# A nanobody against a Verrucomicrobiota cytochrome c

The target is a cytochrome c from Verrucomicrobiota, possibly one domain of a larger protein. The site centres on its C-terminal helix and the loops nearby, and the binder is a 114-residue nanobody.

Target sequence: MKTSPSLRPSILRASRCLLAAALLPLAATALPGADATENWAKQCASCHGKDGKGETKAGKKAGVKDQTDPGYHAKLTDDQMFKSIKEGLKEGEKERMKPFAEKLTDDEIKALVAHVRSFKK

Starting nanobody: QVQLVETGGGLVQPGGSLRLSCTASGFTSDYTFATWYRQAPGKQRELVAVIVLDTGYTNYTDSVRGRFTISRDNTKNMVYLQMNSLKPEDTAVYYCNVGTSNSWGQGTQVTVSS

This is the structural model for those sequences.
């Protein structure tokens, strides 16, 4: 009677188990995306302040708003904040805030909106 | 119109676990992410965790990464924060939000004390 190769799939199962085990560390080797606090410190705080008050020299020169003020938050939707960060903010030809679409992903920008909302008193 | 109710806080010893829950009425397509924040006495409110609802992207402040997990049950409009390996510095009032700018809930107190 002919020996069936199907009775010896253990090598293939062992190989697939080894490959699956190699894939399990993928999450452990992935660099975590920068959190919203880190992105704020690196990208935003020079103008808006670490606390969102905009009391920095650059922020006062640029006329940034106090983001702890509930009135600021009441005037702006999450979508408006998202668009301002992603696409930048211009008044005529003057750029009031640079766009971040090339530096930050949409998910990271949404996390920054959440960070700004934490400043609301 | 949107109401936020946080539950699940309590007093625990260091190393303990708690699971916080957030109920938000008025979940709509206008809310693209859910968040947990916390505020310790005398400190500014800080972002703890965010989940982007469409993509499942999560992010955490460094002090809780690996210990806390934010999740959502889309079928129940519930948002959760699983808190493991709790430390005294996690003591705070915890607040959820669903992307709305206009309201905070009352929060839920978490106290970690030996």
């Amino acid at each position: 009677m002919k020996t069936s190769p199907s009775l010896r799939p253990s090598i293939l199962r062992a190989s697939r188990c080894l490959l699956a085990a190699a894939l399990l560390p993928l999450a452990a080797t992935a660099l975590p995306g920068a959190d919203a606090t880190e992105n704020w410190a690196k990208q935003c705080a020079s103008c808006h302040g670490k606390d969102g008050k905009g009391e920095t020299k650059a922020g006062k020169k640029a006329g940034v708003k106090d983001q702890t003020d509930p009135g600021y938050h009441a005037k702006l939707t999450d979508d408006q904040m998202f668009k301002s960060i992603k696409e930048g903010l211009k008044e005529g030809e003057k750029e009031r805030m640079k766009p971040f679409a090339e530096k930050l992903t949409d998910d990271e920008i949404k996390a920054l909106v959440a960070h700004v909302r934490s400043f609301k008193k | 119109q949107v109401q936020l109710v946080e539950t699940g806080g309590g007093l625990v010893q260091p190393g303990g676990s708690l699971r916080l829950s957030c109920t938000a009425s008025g979940f709509t397509s206008d809310y693209t992410f859910a968040t947990w924040y916390r505020q310790a006495p005398g400190k500014q409110r800080e972002l703890v965790a965010v989940i982007v609802l469409d993509t499942g992207y999560t992010n955490y402040t460094d002090s809780v990464r690996g210990r806390f997990t934010i999740s959502r049950d889309n079928t129940k409009n519930m948002v959760y924060l699983q808190m493991n390996s709790l430390k005294p510095e996690d003591t705070a009032v915890y607040y959820c939000n669903v992307g709305t700018s206009n309201s905070w809930g009352q929060g839920t107190q978490v106290t970690v004390s030996s």

Numbering runs sequentially along each chain and follows no antibody scheme. Every structure and every effect on binding described here is computed, and none is measured.

In the starting model, nanobody Phe33, Tyr37, Leu47, Val50 and Val52 cover a helix face formed by target Lys110, Ala111, Val113, Ala114, His115 and Ser118. CDR2 meets target Asp107 at one end of the helix, and CDR3 meets target Lys120 at the other. Each round is compared with the working design, the best sequence up to that point.

## The three CDR loops

Round 1 pairs Thr55Asn in CDR2 with Thr100Gly in CDR3. Introduced together, they are a large predicted setback for binding. Nanobody Thr55 hydrogen-bonds to target Asp107, while Thr100 only grazes target Asp78. The variant has no reliable docked structure, and this round cannot separate the two replacements.

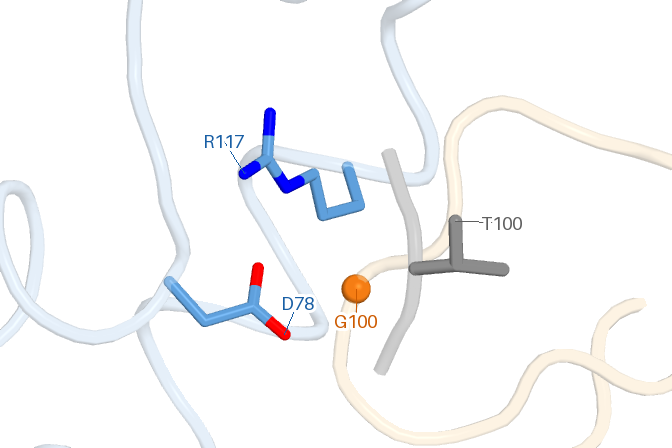
Thr100Gly near target Asp78 and Arg117, overlaid on the earlier pose, with the old side chain gray, the new one orange and target residues blue. These views use one predicted model apiece and draw its polar contacts as dashes; the text counts only contacts that most of the models share.

Round 2, Asp54Asn with Thr55Asn, is predicted to bind far more weakly than the working design. Nanobody Asp54 has no lasting target contact at this stage, and its replacement removes a negative charge beside the Thr55 hydrogen bond. Again the binder cannot be placed with confidence, and either change could be responsible.

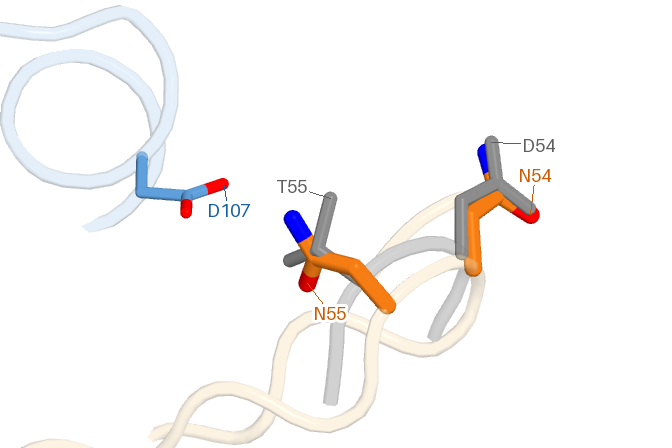
Asp54Asn and Thr55Asn near target Asp107, overlaid on the earlier pose.

In round 3, calculations indicate that Thr35Ser strongly disfavors complex formation. This CDR1 threonine just brushes target Ala114, yet removing its methyl group leaves no dependable pose. The branched side chain may support the surrounding binding surface, since so light a contact hardly accounts for the loss.

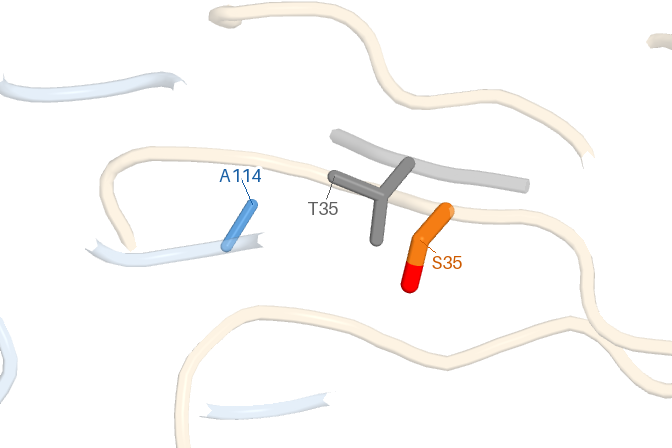
Thr35Ser beside target Ala114.

Round 4 tests Thr28Ile, which probably makes a much worse binder, as modelled. The replacement puts a hydrophobic group at a CDR1 position with no persistent target contact, and the docking becomes uncertain. The contacts do not explain this result.

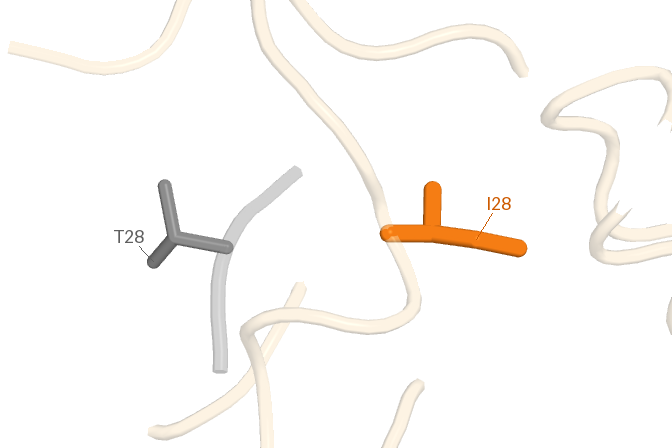
Thr28Ile overlaid on the earlier pose, with no target residue close enough to draw.

Introduced in round 5, Tyr31Asn is a predicted setback, though a milder one. Nanobody Tyr31 also lacks a regular partner on the target, and the variant has no trustworthy pose. The aromatic ring might help shape CDR1, but the interface offers no direct explanation.

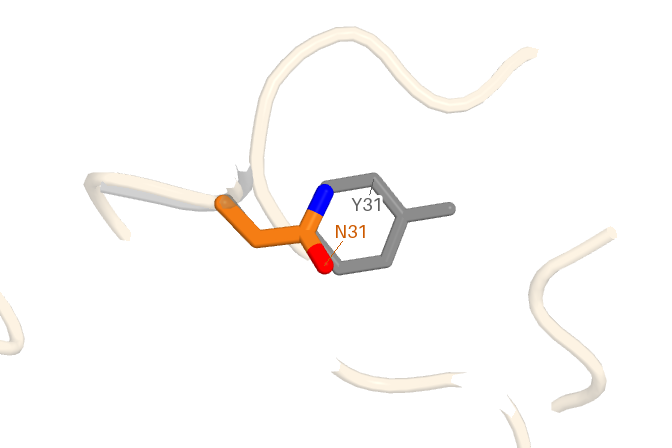
Tyr31Asn overlaid on the earlier pose, with no target residue near enough to show.

Round 6 sets Ser101Arg against the working design, and predicted binding is far weaker. Nanobody Ser101 hydrogen-bonds through its backbone to target Lys120, whereas the arginine variant finds no settled placement. A long, positive side chain may be unwelcome near target Arg117 and Lys120. With nothing carried forward so far, the starting sequence is still the working design.

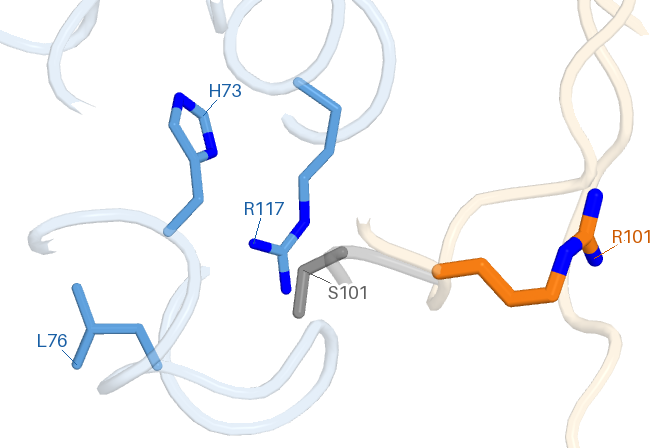
Ser101Arg with target His73, Leu76 and Arg117.

## Position 33 and its flanks

Round 7 combines Phe33Met with Ser101Glu, and calculations indicate that the pair favors complex formation. Nanobody Phe33 lies against target Asp78, Lys110, Val113 and Ala114. Methionine keeps the helix contacts and leaves Asp78, perhaps because a flexible chain follows the helix more easily than a rigid ring.

Nanobody Glu101 gives up the backbone bond to target Lys120 and gains no stable contact, although its charge may suit the basic surroundings. This round alone cannot divide the credit, and both replacements enter the working design.

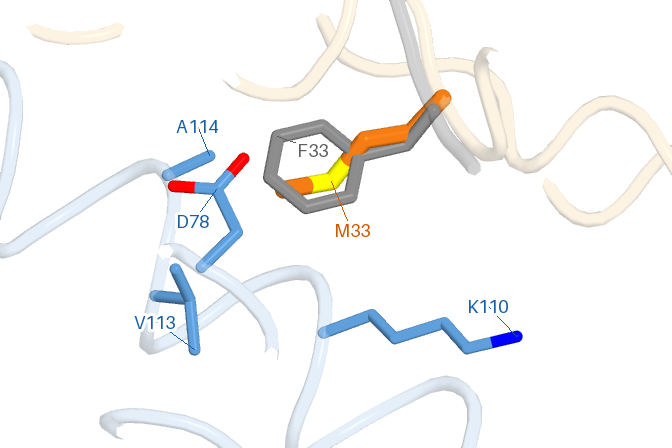
Phe33Met among target Asp78, Lys110, Val113 and Ala114.

Round 8, the reversion Met33Phe, probably gives a worse binder by prediction. The ring regains target Asp78 but loses Lys110. Nanobody Tyr57 picks up target Gly33, while Thr55 stops packing against target Asp107, and both the Asn59 packing and an Arg65 salt bridge to target Asp35 disappear. Because Glu101 stays in place, this comparison shows that methionine itself contributes, and Met33 is retained.

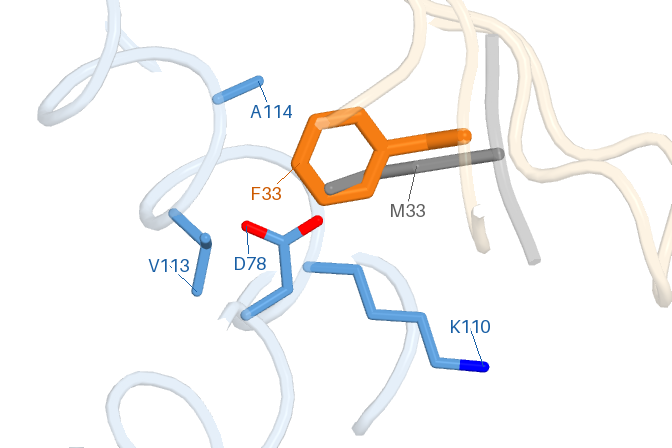
Met33Phe with target Asp78, Lys110, Val113 and Ala114.

Introduced alone in round 9, Thr55Asn is a large predicted setback. Nanobody Thr55 both hydrogen-bonds to target Asp107 and packs against it, and the asparagine variant yields no credible pose. Asparagine can also donate a hydrogen bond, but it is longer and lacks the methyl group, so the fit probably depends on threonine's shape.

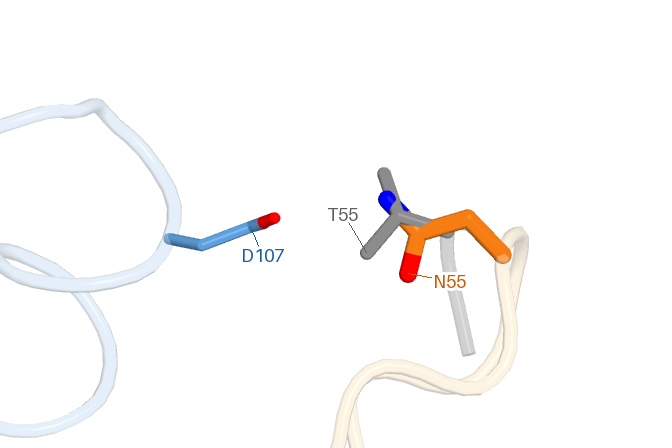
Thr55Asn near target Asp107, overlaid on the earlier pose.

Round 10 tries Thr100Gly alone, and predicted binding is stronger than that of the working design. Nanobody Thr100 by now packs on target Asp78 and bonds to it through the backbone. Glycine loses the packing, keeps the bond and adds a backbone bond to target Lys120, while the salt bridge from nanobody Arg65 to target Asp35 is lost.

Glycine's conformational freedom plausibly lets CDR3 reach both partners, and it is carried forward. Together with round 9, this points to Thr55Asn as the likely problem in round 1, although the background differs.

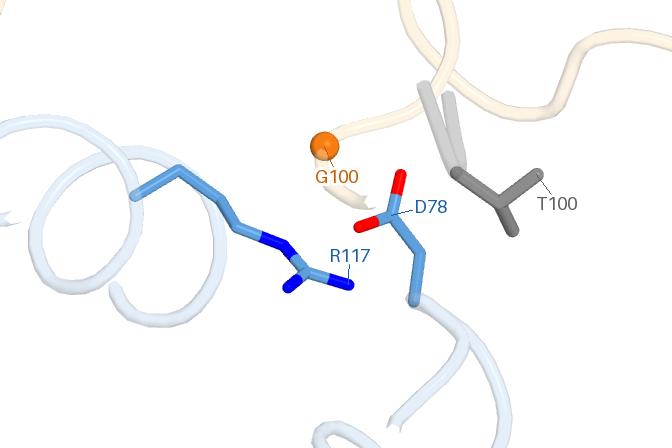
Thr100Gly near target Asp78 and Arg117, with the old binder overlaid on the new pose.

Round 11 repeats Met33Phe with Gly100 present, and calculations indicate that it disfavors the complex. Nanobody Met33 rests on target Lys110 and Val113, while the ring contacts Asp78, Val113 and Ala114. Nanobody Tyr37 loses its packing on target Ala114, which seems to outweigh relief of a like-charge approach between nanobody Asp62 and target Glu38. Methionine stays.

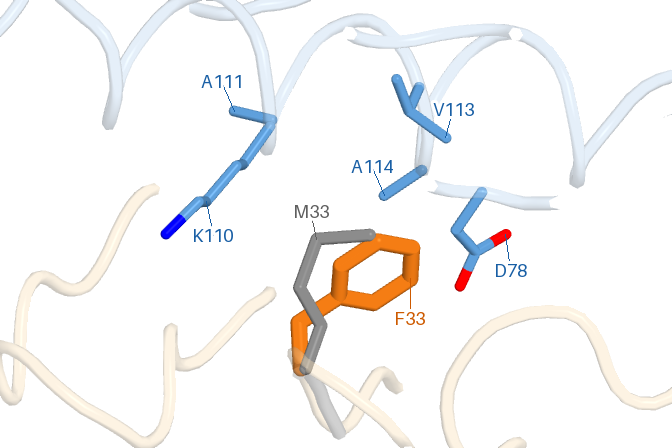
Met33Phe with target Asp78, Lys110, Ala111, Val113 and Ala114.

## The helix face and CDR2

Round 12 brings Thr35Tyr, probably a much worse binder in the model. Where threonine only skims target Ala114, tyrosine hydrogen-bonds to target Asp78 and packs against Asp78, Ala114 and Arg117. The pose shifts, however. Nanobody Leu47 gains target Ser118, but Tyr37 loses its hydrogen bond to the target Ala114 backbone and its packing on Ala114 and Arg117.

The new ring appears to displace a more valuable contact. With serine also disfavored, position 35 seems to need something close to threonine's size and shape.

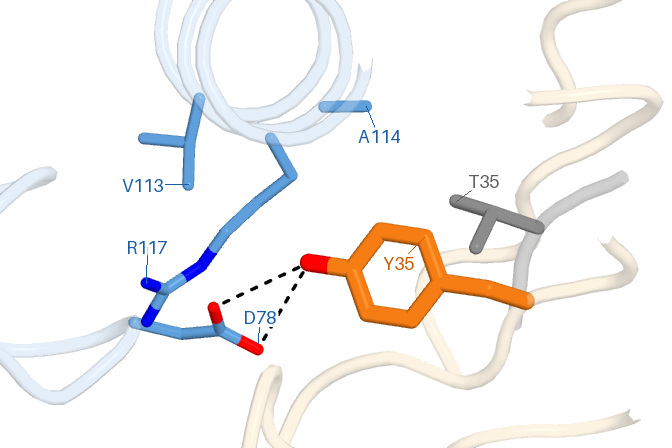
Thr35Tyr with target Asp78, Val113, Ala114 and Arg117.

Introduced together in round 13, Met33Phe and Asn59Glu are a large predicted setback. Besides changing the residue over target Lys110 and Val113, the pair removes an amide that bonds to the backbone of target Ala34 and Ala36 and packs against Asp35 and Ala111. No reliable pose emerges, so the structure cannot show what each replacement does.

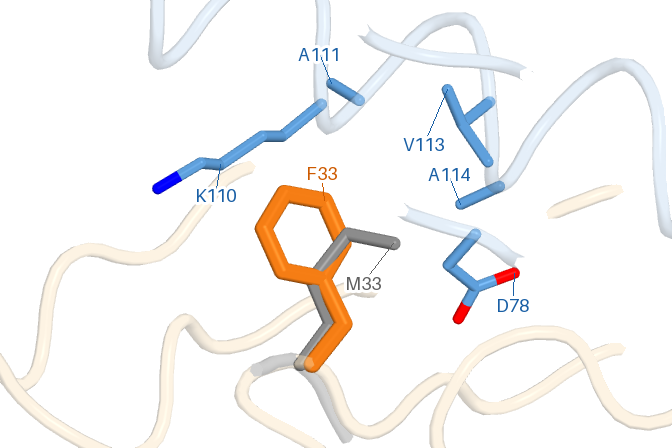
Met33Phe near target Asp78, Lys110, Ala111, Val113 and Ala114, overlaid on the earlier pose.

Round 14, Met33Phe with Thr55Asn, is far weaker in prediction than the working design. It alters the contacts with target Lys110, Val113 and Asp107 at once, and the docking is unresolved. Each replacement is unfavorable alone, and neither appears to compensate for the other.

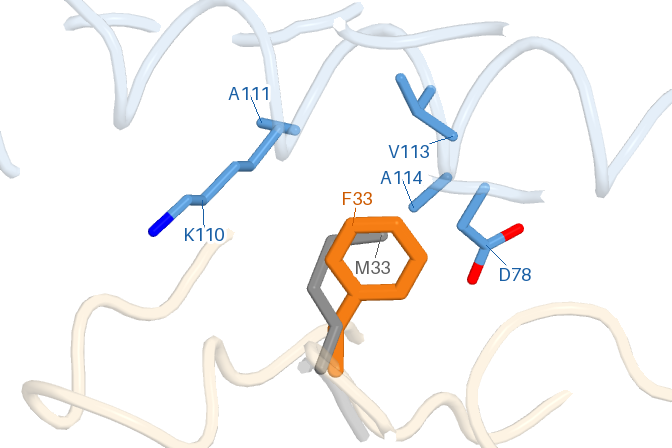
Met33Phe with target Asp78, Lys110, Ala111, Val113 and Ala114.

In round 15, calculations indicate that Asn59Glu alone strongly disfavors complex formation. Glutamate leaves the backbone of target Ala34 and Ala36, instead bonding to and packing against target His115 and Ser118. In the shifted pose, nanobody Tyr57 gains target Ala36, Ala111 and Ala114, but Tyr37 loses the same contacts as in round 12.

A carboxylate cannot donate hydrogen bonds as the amide does, and it may be repelled by target Asp35. Either effect could drive the shift.

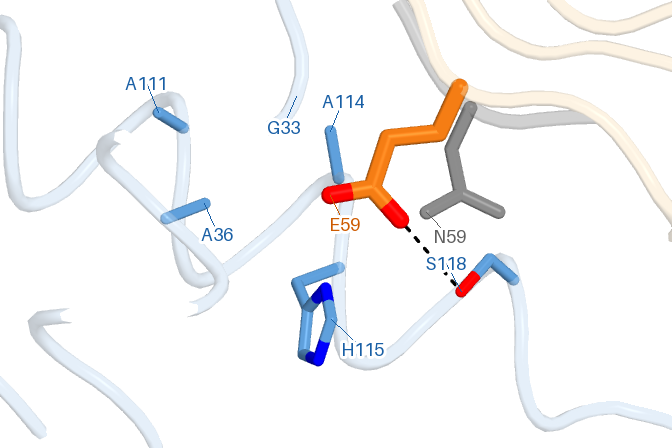
Asn59Glu with target Gly33, Ala36, Ala111, Ala114, His115 and Ser118, with the old binder overlaid on the new pose.

## The two ends of the helix

Round 16 joins Thr55Asn to Glu101Gly, and the modelled result is probably a much worse binder. Nanobody Glu101 sits loosely near target His73, Ala74, Leu76, Thr77, Asp78, Arg117 and Lys120, while Thr55 holds target Asp107. The variant cannot be docked convincingly. Thr55Asn could account for that by itself, so little is learned about position 101.

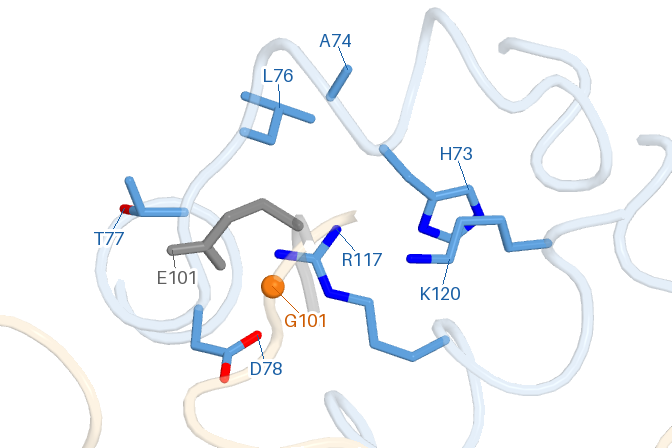
Glu101Gly near target His73, Ala74, Leu76, Thr77, Asp78, Arg117 and Lys120, overlaid on the earlier pose.

Introduced alone in round 17, Thr55Asn is again a large predicted setback. The threonine that bonds to and packs against target Asp107 is gone, and no well-defined pose remains. Having Gly100 in CDR3 evidently does not make this replacement tolerable.

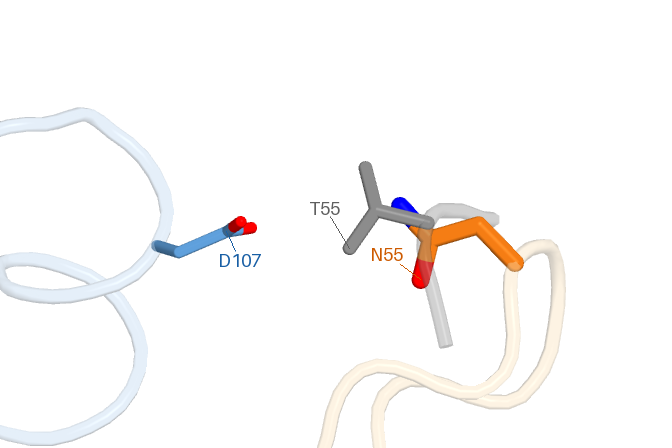
Thr55Asn beside target Asp107, overlaid on the earlier pose.

Round 18 compares Asp54Asn alone with the working design, and predicted binding is far weaker. Nanobody Asp54, without a partner in the starting model, now forms a salt bridge with target Lys110. Asparagine makes no lasting contact and the pose shifts, which also separates nanobody Asp62 from target Glu38. The two side chains are similar in size, so the missing charge is the likely cause.

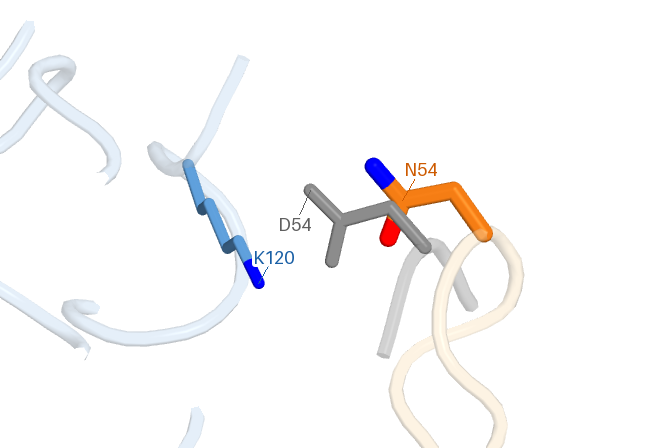
Asp54Asn with target Lys120, with the old binder overlaid on the new pose.

## The assembled interface

The best design overall comes from round 10 and carries Phe33Met, Thr100Gly and Ser101Glu. It is predicted to bind far better than the starting nanobody, with moderate confidence in the modelled interface.

Final nanobody: QVQLVETGGGLVQPGGSLRLSCTASGFTSDYTMATWYRQAPGKQRELVAVIVLDTGYTNYTDSVRGRFTISRDNTKNMVYLQMNSLKPEDTAVYYCNVGGENSWGQGTQVTVSS

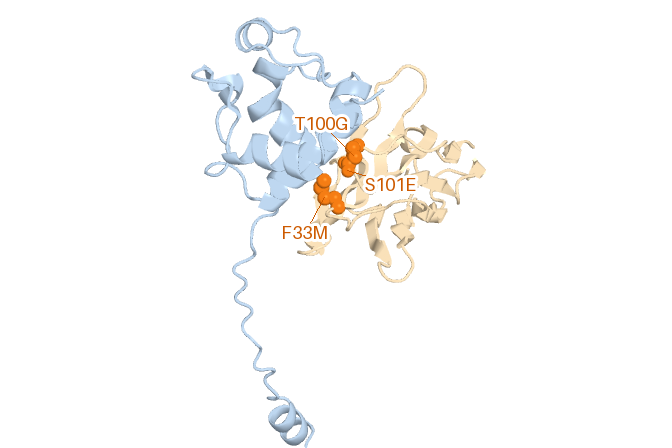
The final complex, with the target pale blue, the binder pale orange and side chains that differ from the start as orange spheres.

## What the target asks of a binder

On the helix face, the predictions favor flexible, hydrophobic methionine over phenylalanine at nanobody position 33, against target Lys110 and Val113. They also favor poses that keep nanobody Tyr37 bonded to the target Ala114 backbone, with threonine at position 35 beside it. Nanobody Leu47, Val50 and Val52 complete this surface, and Gln44, Arg45 and Trp104 bond to the target backbone at Asp51 or Lys120, but none of these is varied, nor is Tyr37.

In CDR2, the predictions favor a negative charge at 54 for target Lys110, threonine's compact hydroxyl and methyl at 55 for target Asp107, and a neutral amide at 59 for the target Ala34 and Ala36 backbone. In CDR3, they favor glycine at 100, whose backbone reaches target Asp78 and Lys120. Glutamate at 101 is compatible with the best design, though its own benefit is not established.

The modelled results argue against asparagine at nanobody positions 54 and 55, glutamate at 59, arginine at 101, and serine or tyrosine at 35. They also favor keeping Thr28 and Tyr31, for reasons the contacts do not reveal. Be wary of replacements that gain contacts by shifting the pose and pulling nanobody Tyr37 away from target Ala114.